Researcher: The target is a DUF2867 domain-containing protein from Burkholderiaceae: MDTMADRTASPAPFLEHYTFYERHEAAVGDAPPSRVIEAVAAFDMRDDPVIDALLRVREWPERLVQRMGGKPCEPFDLSAFTPLHRDDRELTFGLAGRFWRPDFGLVKVADAAAFIALTRADIARLVLRFRVPEGGPSGTRLVTETFVDCPSFGTKALMTPYWFAIRASSGWIRKRTLAGVARALATQP

The starting design is a 64-residue minibinder: PSIYELLSEVSSALPKLLSSDDEDDDERRAREILELSQRVIDEAGDDEEEIYLVAKFFRFIVFI

Computed backbone of the complex, before any changes:
């Protein structure tokens, strides 16, 4: 089954439609939801040496393009994400660009209103959401979700091979991130 | 070794580095990931076609 199935009625935030979806979750003990969101916001992925190495490798396509004498590319970093929403149970970010390109093709987006309004046919939009759903039988859980909107057939065709090529590494990074957040919560009162 | 041989080496080695969880050797794995990637970058040198090939390769195997 290759269709998106979200039977928990978890609609995509800030996107009318989306093409790709990925979800991961982990138990985070009995921490209050607001503390979980604070831990996510404070989490430094570069403290994990393997994640840090992958982030450095991700920077290299832009640096390689610069070596060819092309236009200077702005480095990809966390400041490229646009904060979209935060409350006691949710932390949500947006990103827009041509992600399949070696230079990643990022488009600067000032705020949530600009993100919603960005409907260019050649630009994919990504929403990264961290949320703490209502408690379940196993205690508090942290869910991470990625939504990608491809507004045209052309953009979908370009993004599809890329999306599927990166499934394993993307999933692995998310699992390490969730485990890191869980460990940070366990060491704080 | 040619650029194509190095890319083949990375393609076979990188999944093992990413999937291994057998101990506290994360620092060695991180170092190996960077070293393999840097060898590919160095081999491409200033060859425009090889630089684009390497950039596409890295974009295709590493994402946020």
């Amino acid at each position: 089954m290759d269709t998106m199935a979200d039977r928990t009625a978890s609609p995509a935030p800030f996107l009318e439609h989306y093409t790709f979806y990925e979800r991961h979750e982990a138990a985070v003990g009995d921490a209050p939801p607001s503390r979980v969101i604070e831990a996510v916001a404070a989490f430094d992925m570069r403290d994990d040496p393997v994640i840090d190495a992958l982030l450095r490798v991700r920077e290299w396509p832009e640096r390689l393009v610069q070596r060819m004498g092309g236009k200077p590319c702005e480095p990809f970093d966390l400041s490229a994400f646009t904060p979209l929403h935060r409350d006691d149970r949710e932390l949500t970010f947006g990103l827009a660009g041509r992600f399949w390109r070696p230079d990643f093709g990022l488009v600067k987006v000032a705020d949530a209103a600009a993100f919603i309004a960005l409907t260019r046919a050649d630009i994919a939009r990504l929403v990264l959401r961290f949320r703490v759903p209502e408690g379940g039988p196993s205690g508090t859980r942290l869910v991470t979700e990625t939504f990608v909107d491809c507004p045209s057939f052309g953009t979908k065709a370009l993004m599809t091979p890329y999306w599927f090529a990166i499934r394993a590494s993307s999933g692995w990074i998310r699992k390490r991130t969730l485990a890191g957040v869980a460990r940070a919560l366990a060491t704080q009162p | 070794p040619s650029i194509y041989e190095l890319l083949s080496e990375v393609s076979s080695a990188l999944p093992k580095l990413l999937s291994s969880d057998d101990e506290d050797d994360d620092e060695r794995r991180a170092r190996e990931i960077l070293e393999l990637s840097q060898r590919v970058i160095d081999e491409a040198g200033d060859d425009e076609e090889e630089i684009y090939l390497v950039a596409k390769f890295f974009r295709f195997i590493v994402f946020i």

How does it sit?

Modeller: Its second and third helices lie along the target's largely hydrophobic stretch from Pro49 to Met68. Its first helix meets target Trp172, and its tail reaches aromatic residues including target Phe99, Phe104 and Tyr162. All structures and binding effects here are computed estimates that only experiments could confirm.

Researcher: Does changing the binder's valine 62 to aspartate and isoleucine 64 to tyrosine weaken or strengthen the association?

Modeller: It is predicted to weaken it. Val62 touches target Leu54 and Arg58, and Ile64 meets target Phe76 and Phe81, but the variant has no reliable placement. Charge or bulk may suit these sites poorly, though neither substitution is isolated.

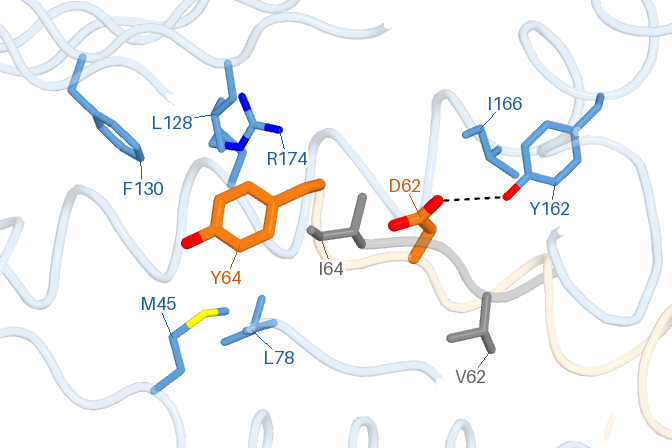
Tyr64 and Asp62 near target Tyr162, Ile166 and Arg174, with old side chains gray, new ones orange and target residues blue. Throughout, dashed lines are the polar contacts of just the one model drawn; the description keeps to bonds found in a majority of the models.

Researcher: Is arginine 59 to isoleucine an upgrade?

Modeller: More of a predicted sidegrade, so the starting design remains the current lead. Isoleucine gives up arginine's hydrogen bond to target Tyr162 but still touches that residue and target Pro102, and adds target Pro61. The hydrogen bond seems dispensable.

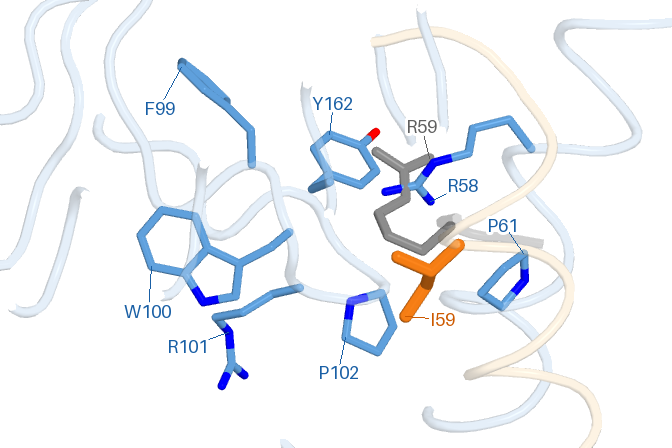
Arginine 59 to isoleucine, beside target Pro61, Pro102 and Tyr162.

Researcher: Rate glutamate 48 to tyrosine, valine 54 to glutamate and arginine 59 to phenylalanine together.

Modeller: Most likely harmful to predicted binding. The original residues meet target Met68, Leu64 and Tyr162, respectively, while the variant's position is uncertain. Putting a charge against that leucine is one plausible cost.

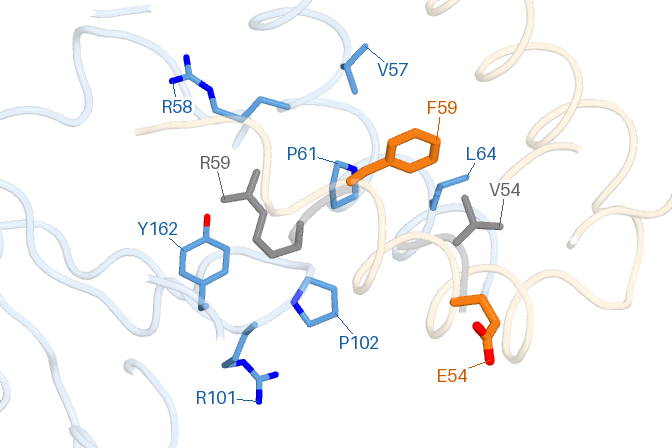
Phe59 and Glu54, laid onto the earlier pose, near target Pro61, Leu64 and Tyr162.

Researcher: True or false: leucine 18 to isoleucine, glutamate 48 to leucine and phenylalanine 63 to tyrosine change binding very little.

Modeller: False; predicted binding deteriorates, with no dependable arrangement of the complex. Phe63 sits among target Phe99, Phe104, Leu126 and Ile166, where an added hydroxyl might be awkward. Disturbing Leu18 against target Trp172, or Glu48 against target Met68, could also matter.

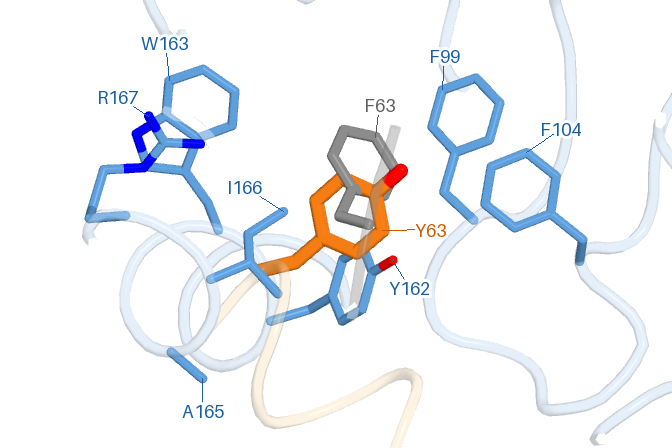
Phenylalanine 63 to tyrosine, laid onto the earlier pose, near target Phe99, Phe104 and Ile166.

Researcher: I'm curious whether isoleucine 51 to methionine with phenylalanine 63 to glycine holds the target more firmly.

Modeller: Yes, more firmly in the predictions, making this the current lead. Met51, like isoleucine, touches target Leu64. Gly63 abandons the aromatic cluster and forms a backbone hydrogen bond to target Arg58, while binder Ile64 now meets target Phe99 and Tyr162. Glycine's flexibility may let the tail resettle, but the credit belongs to the pair.

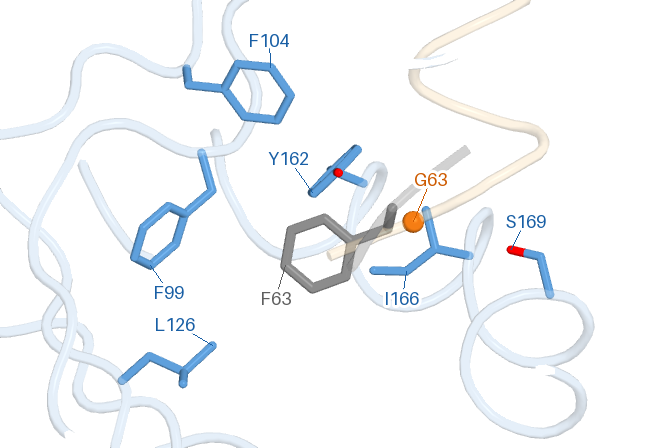
Phenylalanine 63 to glycine, near target Phe99, Phe104 and Tyr162.

Researcher: Say whether leucine 18 to methionine, isoleucine 33 to leucine and arginine 59 to serine hurt or help.

Modeller: They help predicted binding, and all are carried forward. Met18 keeps leucine's contact and backbone hydrogen bond with target Trp172, and also reaches target Ala168 and Ser169. Leu33 only grazes target Leu54. Ser59 sheds arginine's hydrogen bonds but removes a positive charge near target Arg58. Wider contact or less repulsion could contribute.

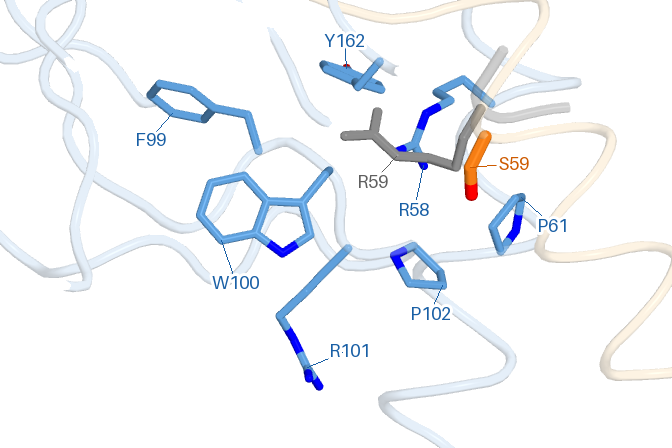
Arginine 59 to serine, near target Arg58, Pro102 and Tyr162.

Researcher: Does aspartate 26 to isoleucine weaken or strengthen the association?

Modeller: It strengthens the predicted association greatly and becomes the current lead. Aspartate forms a salt bridge with target Arg176, whereas isoleucine nestles against target Val50 and Trp172, and binder Glu23 takes over the bridge. The design apparently gains hydrophobic contact without sacrificing the charge pair.

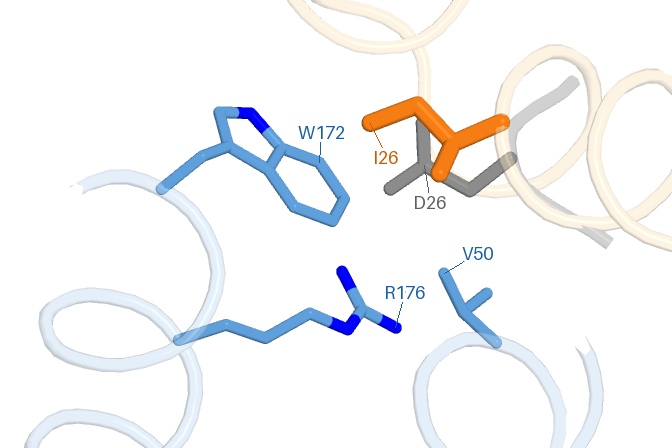
Aspartate 26 to isoleucine, beside target Val50, Trp172 and Arg176.

Researcher: Is glutamate 23 to glycine an upgrade?

Modeller: No, a predicted downgrade. The salt bridge to target Arg176 disappears, and glycine makes no lasting contact. That suggests the bridge matters, although glycine may also loosen the helix.

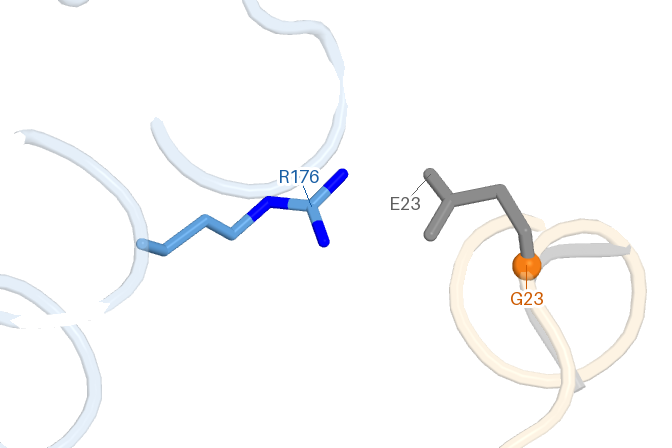
Glutamate 23 to glycine, near target Arg176.

Researcher: Rate leucine 17 to tyrosine with glutamine 38 to tyrosine.

Modeller: Most likely very harmful to predicted binding. Leu17 rests against target Trp172 and Gln38 against target Trp60, but the variant cannot be placed convincingly. Either new ring might crowd its site.

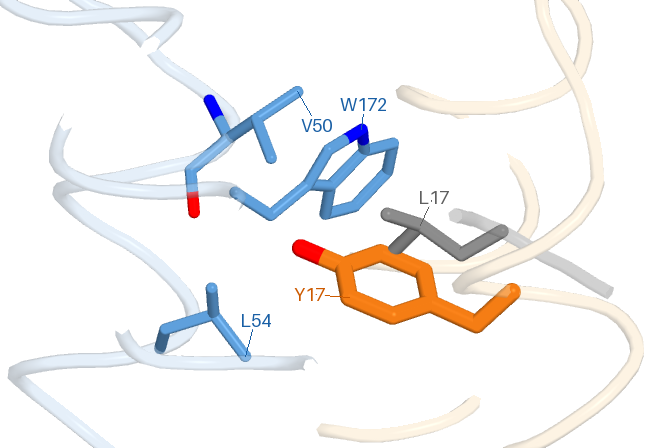
Leucine 17 to tyrosine, near target Val50, Leu54 and Trp172.

Researcher: True or false: isoleucine 41 to glutamine with phenylalanine 60 to tyrosine changes binding very little.

Modeller: False; modelled binding deteriorates. Gln41 keeps target Trp60 but loses Leu64, while Tyr60 keeps target Tyr162 and Ala165 but loses Pro161. Binder Ser37 also loses its hydrogen bond to target Trp60. Both substitutions add polarity against hydrophobic surfaces, which may explain the decline.

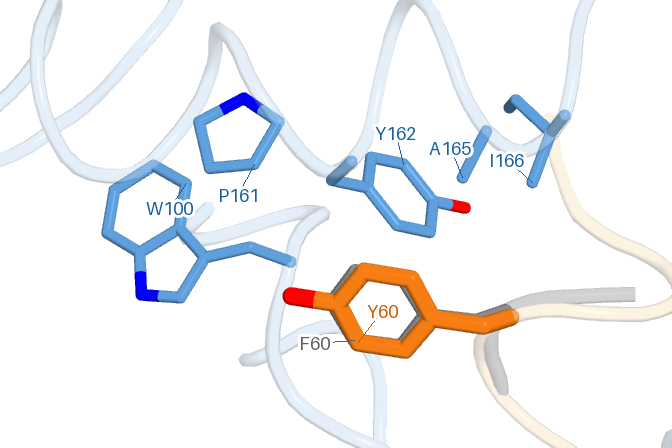
Phenylalanine 60 to tyrosine, beside target Pro161, Tyr162 and Ala165.

Researcher: Does leucine 17 to isoleucine hold the target more firmly than the current lead does?

Modeller: No, about as firmly in the predictions, so it is not retained. Both side chains touch target Trp172, and their similar size and greasiness probably make them interchangeable here.

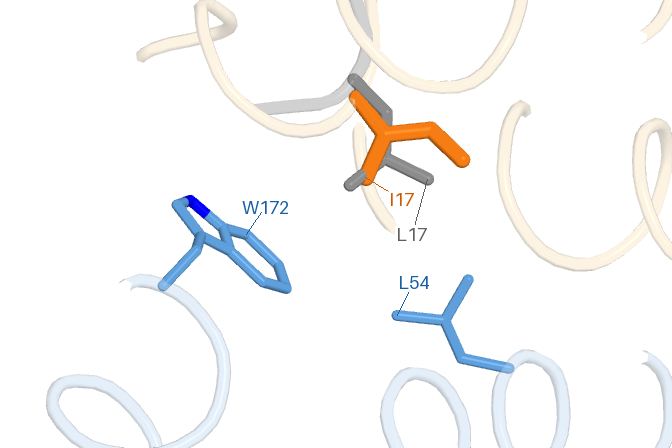
Leucine 17 to isoleucine, near target Leu54 and Trp172.

Researcher: Say whether leucine 17 to methionine with leucine 33 to proline hurts or helps.

Modeller: It hurts predicted binding badly, leaving no trustworthy placement. Leu17 meets target Trp172, while Leu33 merely brushes target Leu54 and Val57. Proline probably disrupts the second helix, since it cannot donate a backbone hydrogen bond, but methionine's role is unresolved.

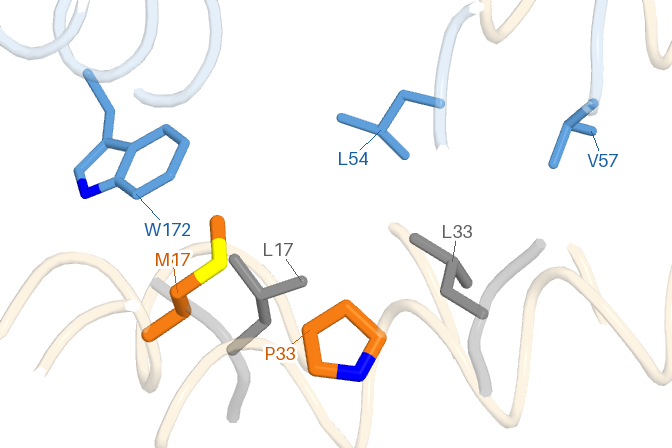
Leucine 17 to methionine and leucine 33 to proline, near target Leu54, Val57 and Trp172.

Researcher: Do tyrosine 52 to leucine, phenylalanine 58 to leucine and isoleucine 64 to leucine weaken or strengthen the association?

Modeller: They are predicted to weaken it. Leu52 sits more closely against target Met68 than tyrosine does, and Leu64 adds target Leu95 and Phe99. However, Leu58 loses target Val57 while keeping Pro61, so the smaller side chain may cover that helix less well.

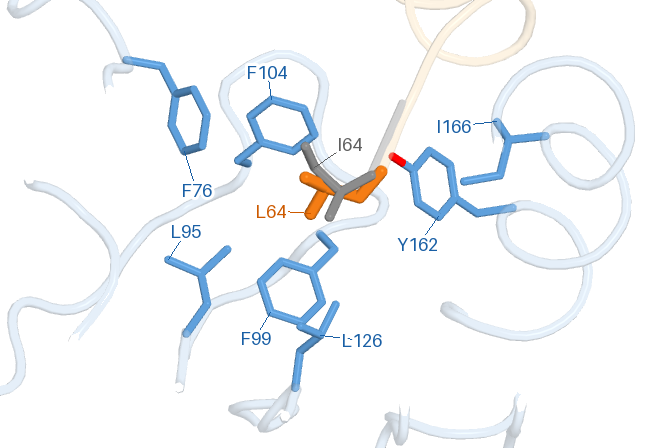
Isoleucine 64 to leucine, among target Leu95, Phe99 and Phe104.

Researcher: Is isoleucine 64 to leucine alone an upgrade?

Modeller: More of a predicted sidegrade, and the current lead stays. Leucine keeps target Phe104 and the backbone hydrogen bonds to target Tyr162 and Ser170. It adds target Phe76, Leu95 and Phe99 without evident benefit. The previous design's decline therefore probably involves binder position 52, 58 or both.

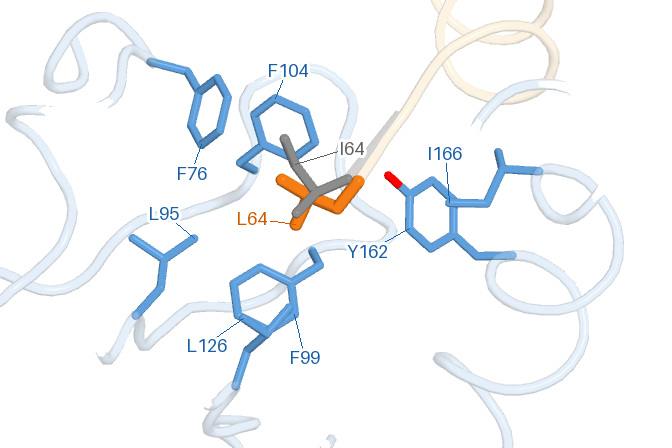
Isoleucine 64 to leucine alone, among target Phe76, Leu95, Phe99 and Phe104.

Researcher: Rate leucine 14 to phenylalanine, glutamate 48 to proline and isoleucine 61 to leucine.

Modeller: Most likely neutral for predicted binding. Phe14 meets target Leu54 and Ser169 more fully than leucine does, though binder Met18 loses that serine. Position 48 still only skims target Met68, and position 61 keeps its backbone hydrogen bond to target Ser169. The small shifts may offset each other.

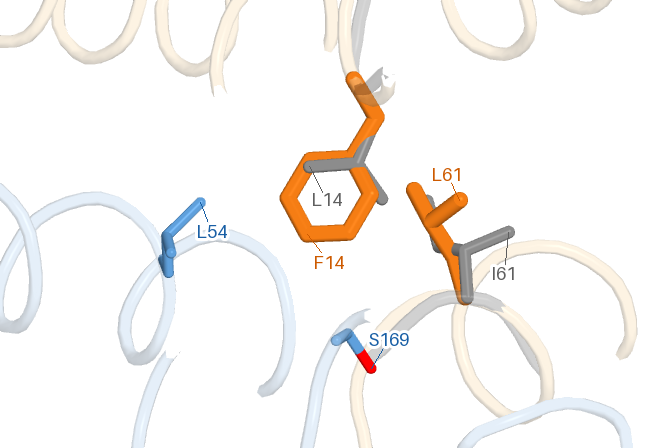
Leucine 14 to phenylalanine and isoleucine 61 to leucine, near target Leu54 and Ser169.

Researcher: Which design is best overall?

Modeller: The one carrying Met18, Ile26, Leu33, Met51, Ser59 and Gly63. It is predicted to bind far better than the start, with a confidently modelled interface: PSIYELLSEVSSALPKLMSSDDEDDIERRARELLELSQRVIDEAGDDEEEMYLVAKFFSFIVGI

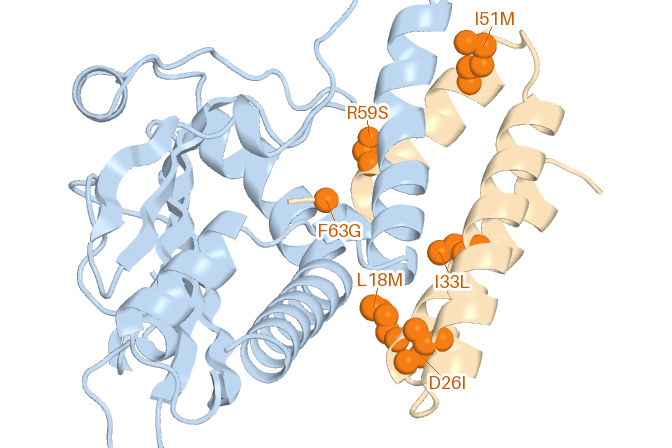
The final complex, with the target pale blue, the binder pale orange and side chains that differ from the start as orange spheres.

Researcher: What does this target want from a binder?

Modeller: The predictions most clearly favor a hydrophobic side chain at binder position 26, against target Val50 and Trp172, with glutamate at 23 pairing with target Arg176. Leucine or isoleucine at 17 and methionine at 18 fit around that same tryptophan.

Mostly on evidence from grouped substitutions, they also favor nonpolar residues at binder positions 41, 51 and 54 along target Leu64, and phenylalanine at 58 and 60, against target Pro61 and Tyr162 respectively. The tail anchors through backbone hydrogen bonds and isoleucine or leucine at 64 beside target Phe104. Neither arginine at 59 nor a ring at 63 appears necessary.

They argue against removing the glutamate at 23 and, more tentatively, against proline within the second helix, polar groups on the hydrophobic face and bulky rings at 17 or 38.